Point mutations in a minibinder against a 2'-phosphotransferase

The target is a 2'-phosphotransferase from Kickxellaceae.

Target sequence: MSHTPAAAQQRPPPRRRQDDSPEVKLSKFLSYVLRHGAAKEGMVLRDDGSILLSTLMKHKKLQSTAFEQVKHVVDTNEKKRFVLFREADEAGTQSWYIRATQGHSVQIKEPPLVLLTAESIPSEVIHGTTKEKLPLIREKGLSRMARTHIHFASGLYGNKGVVSGMRASANAFIYIDTEKAMRDGIEFYISENNVILSKGLGNSGVIPSKYFAKVIAKY

Starting minibinder sequence: MPTIDELFDQVEAAHREFIERLRRLQAAGHHDVDPEAYRLYQRAERLFEEIKARVLANGGGFEDWALYFDAEDILDEMAAGYNRYMLGLPVPPV

Co-folded model of the target and the binder:
Amino acid sequence: MSHTPAAAQQRPPPRRRQDDSPEVKLSKFLSYVLRHGAAKEGMVLRDDGSILLSTLMKHKKLQSTAFEQVKHVVDTNEKKRFVLFREADEAGTQSWYIRATQGHSVQIKEPPLVLLTAESIPSEVIHGTTKEKLPLIREKGLSRMARTHIHFASGLYGNKGVVSGMRASANAFIYIDTEKAMRDGIEFYISENNVILSKGLGNSGVIPSKYFAKVIAKY
Amino acid sequence: MPTIDELFDQVEAAHREFIERLRRLQAAGHHDVDPEAYRLYQRAERLFEEIKARVLANGGGFEDWALYFDAEDILDEMAAGYNRYMLGLPVPPV
Repeated sequence: MSHTPAAAQQRPPPRRRQDDSPEVKLSKFLSYVLRHGAAKEGMVLRDDGSILLSTLMKHKKLQSTAFEQVKHVVDTNEKKRFVLFREADEAGTQSWYIRATQGHSVQIKEPPLVLLTAESIPSEVIHGTTKEKLPLIREKGLSRMARTHIHFASGLYGNKGVVSGMRASANAFIYIDTEKAMRDGIEFYISENNVILSKGLGNSGVIPSKYFAKVIAKY
Repeated sequence: MPTIDELFDQVEAAHREFIERLRRLQAAGHHDVDPEAYRLYQRAERLFEEIKARVLANGGGFEDWALYFDAEDILDEMAAGYNRYMLGLPVPPV
């Protein structure tokens, strides 16, 4: 039995970098400089990974690029790859700075996290793991291990699906009872790129299993 | 030895096949682990690591990093798609 898809299977041609829109090309160049290429391009990032925007805009590849184009790319980027912000210098003059939100090749100061409230926390806070780890997780709780925080994804951020918070190897999904957890003092934060983070109960790095609303294992 | 462009073409091919398979499984009512889909993901992951290794080894310019970012995005999209499939959420087409 053969399945021959209709001729109108509607797959676009493979995407090539030369076919990128101006906005996509700009986004990739910003990612290159801010995550990996600053030193190679003769630029110095600050400790938090940011750089004065006017310095970045002097780059040969950006000489025809307006501030409004950069702001557009930052504001519309679905993955929230960049932060554009103002900061006063020592004389009080406000200037624009830009940084990447993740993926830097060099050590940078950890960017700020925003504390979630009962009003802002997503209705589903999900940790992806493997079935092999579930017995230990049930016994010892969900642990940050060597990381600084426990990481979660939201099933509600969207029509784009769950992003950045779960590995493809996950085949077990732990839903957190956030109301119960927060009532008992467990704090949840959201990063600039929409990853949900927690240090667990009492800064222990652990969320005990009594805070699991449900656990779904896939076979 | 394949070029970075040729490696990227293979990442794109794995991506398309992976999403097509997940969408077929979903249409048939399946939401469980699928070893073939996971093997396609692992193939894309190995190709991405080779692209990364070559970009780092060459001290690559912007054009090589541009392909690296495209491949990185594809891996992110594949992981998200697989998790959506297993959670019973719609898997977008490529």

All structures and binding outcomes described here are computed predictions, and none comes from an assay.

The first design carries Phe8Leu in helix 1 of the binder, where the phenylalanine makes no stable contact with the target. The mutation is predicted to boost binding, and this design becomes the template, the best design so far and the basis for further mutations. The leucine has no stable target contact either, and binder Asp32 and Tyr38 lose their contacts with target Tyr219 and Ala168, respectively. The contacts do not explain the gain.

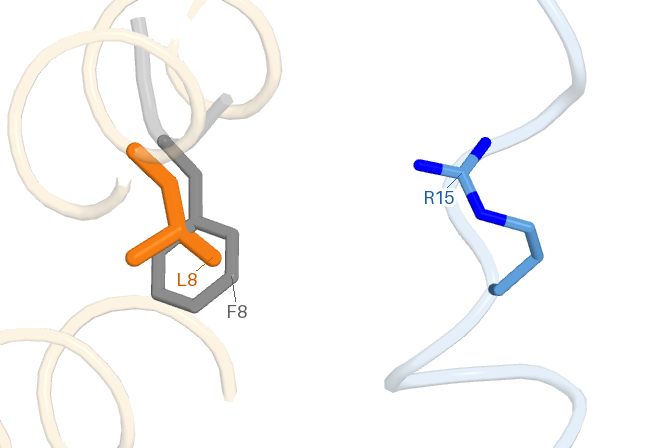
Phe8Leu near target Arg15, with the old side chain in gray, the new one in orange and the target residue in blue. Dashes in these pictures mark polar contacts in a single prediction; the text follows the consensus of the predictions, so the two can differ.

Val33Ala shortens a binder loop residue that rests against target Lys218 and Tyr219. Predicted binding is essentially unchanged, and the template keeps valine. The alanine only grazes Tyr219, but contacts appear elsewhere, including a hydrogen bond from binder His31 to target Lys218, and these may offset the lost packing.

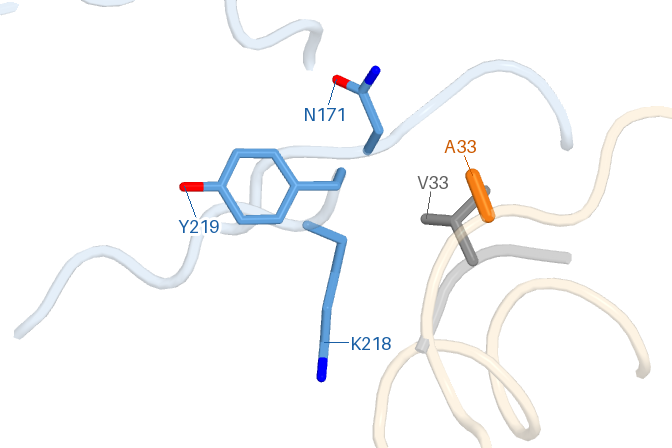
Val33Ala with target Asn171, Lys218 and Tyr219.

Gly59Tyr adds an aromatic ring to the loop before binder helix 3, where the glycine backbone hydrogen-bonds to target Lys40. The design ranks level with the template and is set aside. The backbone bond survives and the tyrosine lies against Lys40, which suggests that there is room for a ring but little benefit from one.

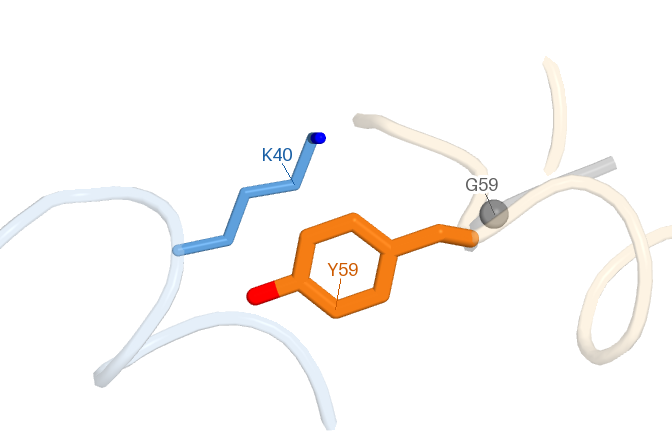
Gly59Tyr with target Lys40.

Arg84Lys exchanges one positive side chain for another in binder helix 3, at a position with no lasting target contact in the template. The modelled interaction is about as strong as before, so arginine stays. The binder shifts on the target, but the lysine also finds no partner, consistent with a minor role for this position.

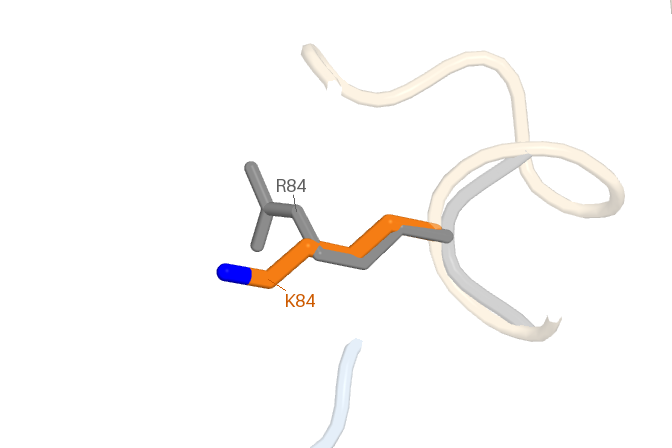
Arg84Lys, with the old binder superimposed on the new pose and no target residue close enough to draw.

Phe62Gln replaces a ring in binder helix 3 that sits against target Lys28, Phe29, Tyr32 and Lys61. This design comes out behind in the prediction and is dropped. The glutamine still touches Phe29, Tyr32 and Lys61 and hydrogen-bonds to Lys61, but it loses Lys28. An uncharged polar group probably recovers too little to pay for the lost aromatic packing.

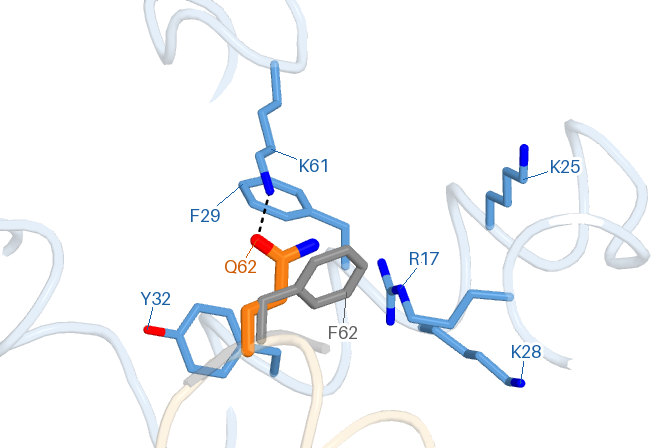
Phe62Gln among target residues including Lys28, Phe29, Tyr32 and Lys61.

Phe62Glu puts a negative charge in place of the same ring and its packing. Predicted binding holds steady, and the template is retained. In a shifted pose, the glutamate touches target Phe29, Tyr32 and Lys61 and forms salt bridges with Arg17 and Lys61, while binder Asp32 regains target Tyr219. Because glutamate and glutamine are similar in size, charge pairing is the likely compensation for the missing ring.

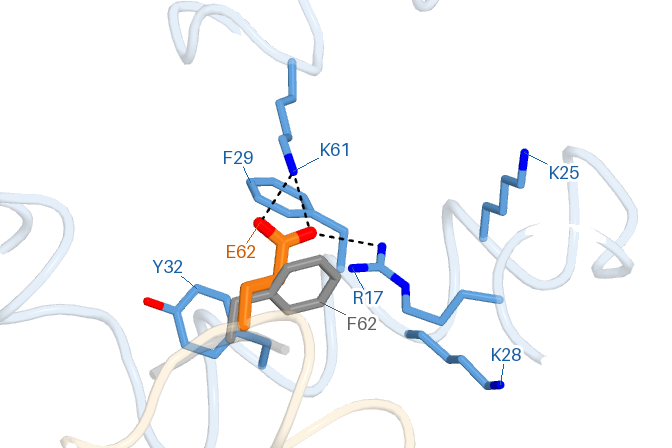
Phe62Glu among target residues including Arg17, Phe29, Tyr32 and Lys61.

In binder helix 1, Asp5Tyr replaces an aspartate that forms a salt bridge with target Arg17. The ranking hardly moves, and the mutation is not kept. The tyrosine both lies along Arg17 and hydrogen-bonds to it, so one way of holding the arginine appears to substitute for another.

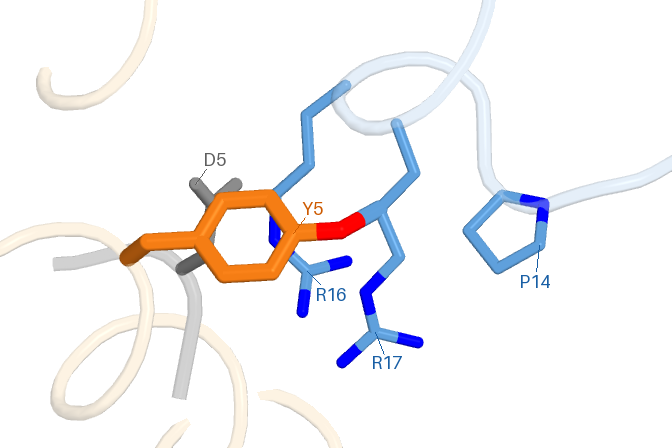
Asp5Tyr with target Pro14, Arg16 and Arg17.

Asp70Lys reverses a charge in binder helix 3, where the aspartate pairs with target Lys28 but also lies close to the like-charged target Asp20. The mutation is predicted to diminish binding and is discarded. The lysine presses against the positive target Arg17, the pose shifts, and the Lys28 salt bridge disappears along with one between binder Glu12 and target Arg16. Repulsion and lost charge pairs probably outweigh the hydrogen bonds gained elsewhere.

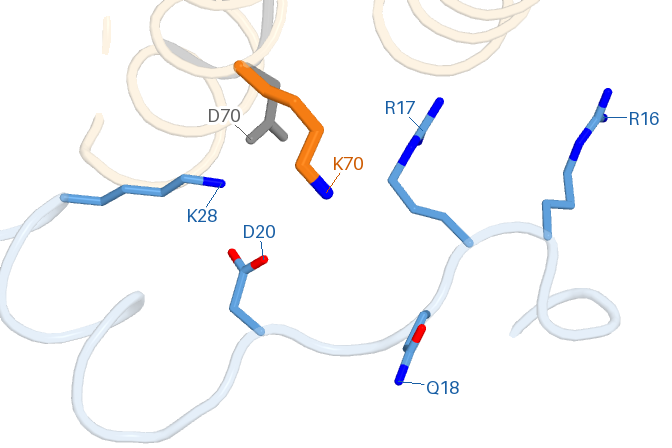
Asp70Lys with target Arg16, Arg17, Gln18, Asp20 and Lys28.

Asn83Glu introduces an acid farther along binder helix 3, where the asparagine touches target Met166. The design comes out even in the prediction, leaving the template as it is. The glutamate has no consistent partner, while binder Leu8 now meets target Arg16. The Met166 contact seems either minor or easily replaced.

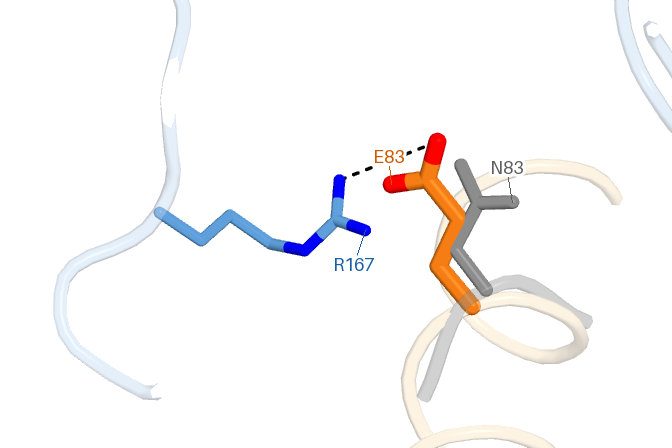
Asn83Glu near target Arg167, with the old binder superimposed on the new pose.

Phe62Trp enlarges the binder ring that contacts target Lys28, Phe29, Tyr32 and Lys61. Predicted binding is about the same, and phenylalanine remains. The tryptophan preserves these contacts and also reaches target Arg17. This patch appears to accept a larger aromatic side chain without rewarding the extra surface.

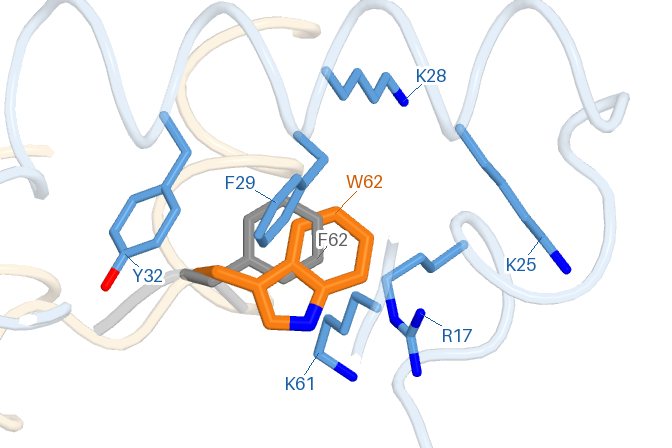
Phe62Trp with target Arg17, Lys25, Lys28, Phe29, Tyr32 and Lys61.

Gly60Ser adds a small polar side chain to the loop before binder helix 3, where the glycine only brushes target Tyr32 and Lys40. The modelled interaction gets weaker, so the template keeps glycine. The serine makes just a glancing contact with Lys40, and the contacts offer little explanation. The loop may need a backbone conformation that glycine adopts more readily than other residues.

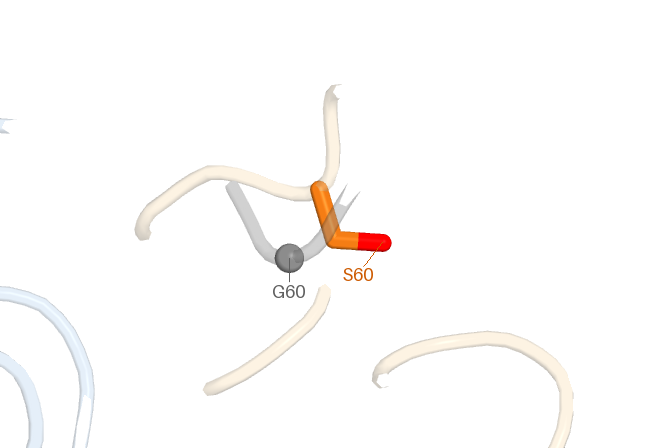
Gly60Ser, with no target residue near enough to be shown.

Trp65Asn replaces a large ring in binder helix 3, which lies against target Tyr32 and His36, with a small neutral amide. The design ranks alongside the template and is not carried forward. The asparagine retains Tyr32 but loses His36. Elsewhere, binder Asp76 loses its salt bridge to target Lys79, while binder Leu8 and His31 gain contacts with target Arg16 and Lys218, respectively. The ring seems dispensable, although those gains may mask a cost.

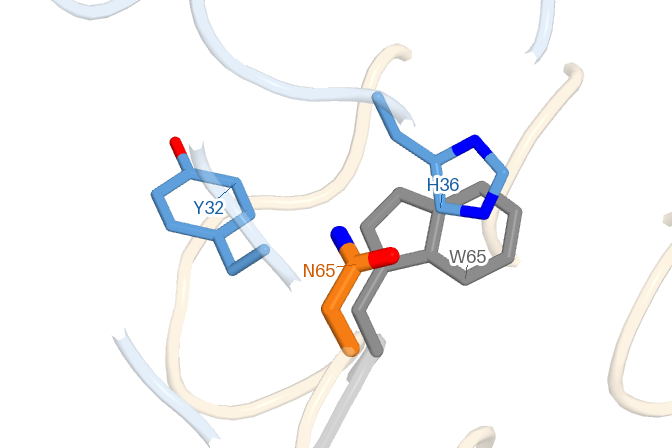
Trp65Asn with target Tyr32 and His36.

Trp65Lys substitutes a long, positive side chain for the same tryptophan beside target Tyr32 and His36. Predicted binding is sharply reduced, and the mutation is rejected. The prediction yields no reliable placement of the binder, so new contacts cannot be assigned. Since asparagine is tolerated, loss of the ring alone is an unlikely cause. More plausibly, the charge is unwelcome on a target surface that already carries Arg35 and Lys40.

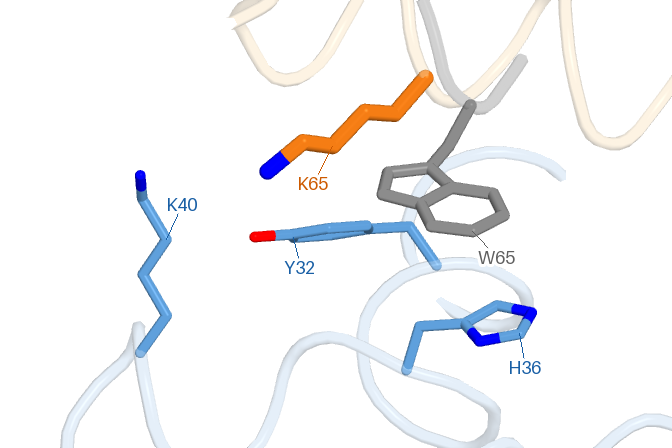
Trp65Lys with target Tyr32, His36 and Lys40.

Gly60Tyr places a bulky ring at the binder loop glycine that skims target Tyr32 and Lys40. This design ranks worse than the template and is dropped. Despite its size, the tyrosine scarcely reaches Lys40. With both a small and a large replacement falling behind, the likelier cause is the loop's preference for glycine.

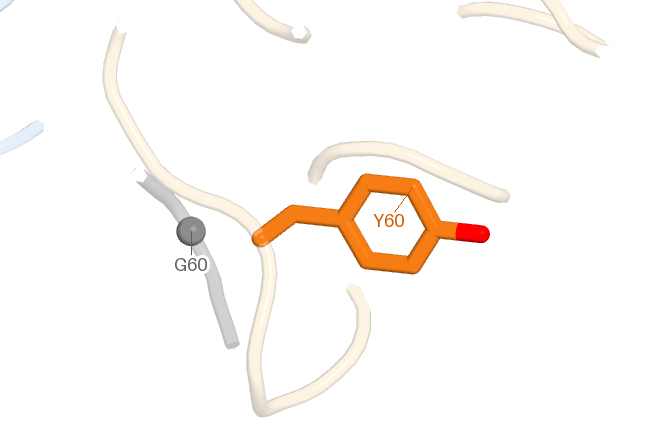
Gly60Tyr, with no target residue within drawing distance.

In binder helix 2, Glu45Asp shortens an acid that forms a salt bridge with target Arg167. The mutation has no appreciable effect on predicted binding, and glutamate stays. The aspartate makes the same salt bridge, presumably because the long arginine side chain can accommodate either length.

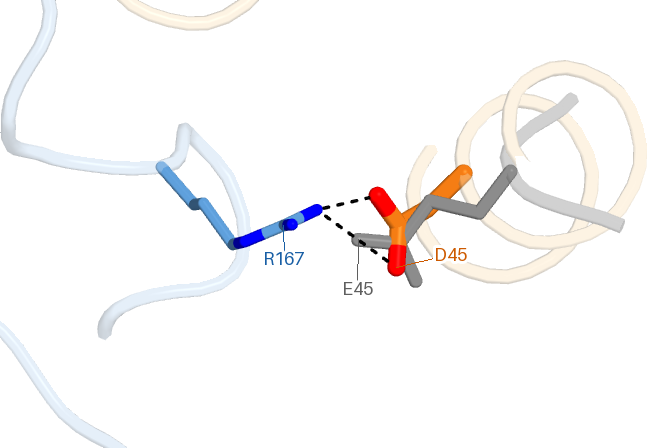
Glu45Asp with target Arg167.

Glu45Arg reverses the charge of that same partner of target Arg167. The design again ranks about equal to the template, which is retained. The arginine makes no persistent contact, and the binder settles in a shifted pose. The salt bridge therefore seems to contribute little, as is common for charge pairs exposed to water.

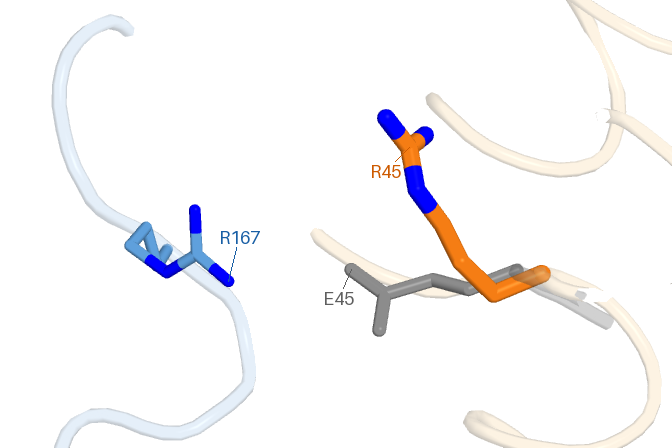
Glu45Arg with target Arg167.

Met86Leu alters a residue near the end of binder helix 3 that touches target Lys218 and hydrogen-bonds to it through the backbone. Predicted binding is improved, and the design becomes the new template, carrying both Phe8Leu and Met86Leu. The leucine keeps both interactions with Lys218 and adds packing against target Phe173. Binder His31 also gains hydrogen bonds to Lys218, and binder Asp32 to the backbone of target Tyr219. The branched, less flexible side chain probably fits these target strands better and may help seat the neighboring binder loop.

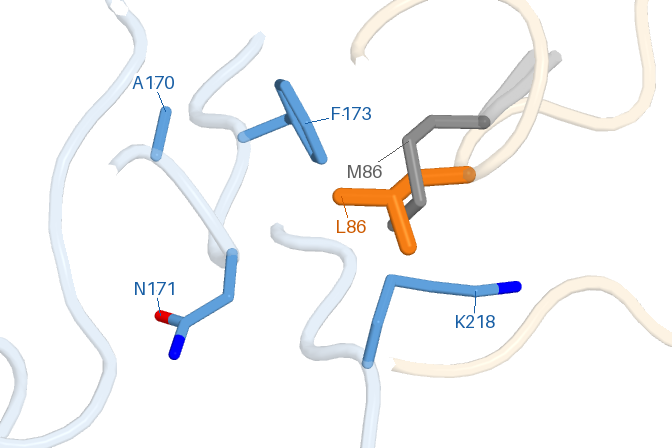
Met86Leu with target Ala170, Asn171, Phe173 and Lys218.

Glu6Arg reverses a charge in binder helix 1 at a position with no regular target contact. Predicted binding is unchanged relative to the new template, and the mutation is not adopted. The arginine likewise engages nothing consistently, which may be why its charge matters so little.

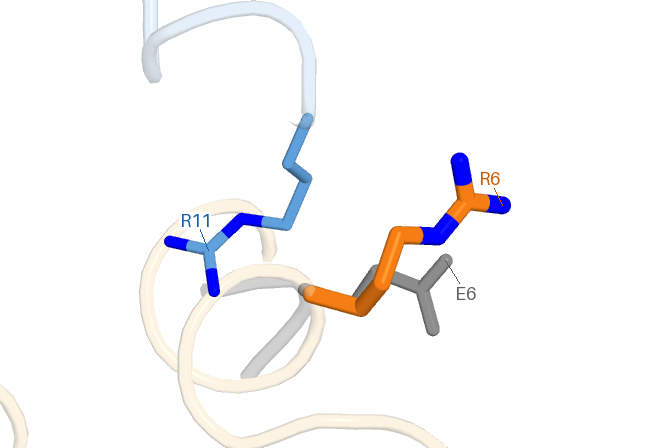
Glu6Arg near target Arg11.

The best design overall combines Phe8Leu and Met86Leu, and it ranks far better than the starting design in the prediction.

Its sequence: MPTIDELLDQVEAAHREFIERLRRLQAAGHHDVDPEAYRLYQRAERLFEEIKARVLANGGGFEDWALYFDAEDILDEMAAGYNRYLLGLPVPPV

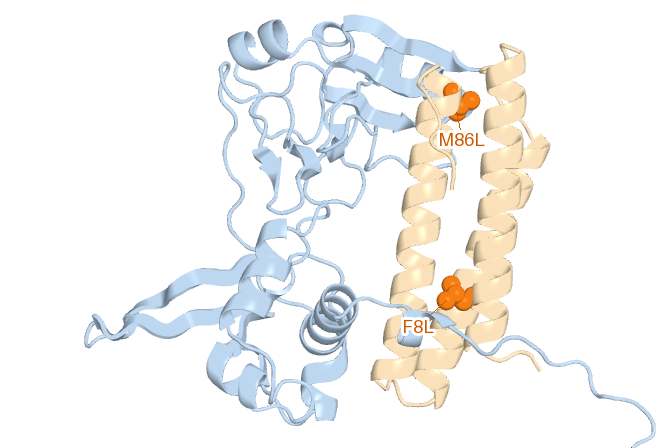
The whole final complex, with the target in pale blue, the binder in pale orange and the side chains of binder Leu8 and Leu86 as orange spheres.

Taken together, the predictions favor a binder that meets this target's many positive side chains with acids. In helix 3, which carries most of the modelled interface, binder Glu63 pairs with target Arg17, Asp70 with Lys28, Glu72 with Arg35, Asp73 with Lys79 and Arg81, and Asp76 with Lys79. In helix 1, binder Asp5, Asp9 and Glu12 gather around target Arg16. Of these acids, only Asp70 and Asp5 are varied: the former is preferred over lysine, whereas the latter can give way to tyrosine.

The predictions also favor nonpolar packing at both ends of helix 3. Binder Phe62, Trp65 and the untested Phe69 cover the target helix around Tyr32. Position 62 does equally well with an aromatic ring or a salt-bridging glutamate, and position 65 with tryptophan or asparagine. At the other end, leucine is preferred to methionine at binder position 86, against target Phe173 and Lys218, while binder residues 31 to 33 hold target Lys218 and Tyr219. Leucine is also preferred to phenylalanine at binder position 8. It touches target Arg16 in the final model, although that contact is absent when the gain first appears.

The changes to avoid, according to the predictions, are lysine at binder position 70 and especially at 65, glutamine at 62, and replacement of Gly60. Positive charge appears costly where it faces the target's basic patch, but it is tolerated at binder positions 6, 45 and 84, where it makes no lasting contact.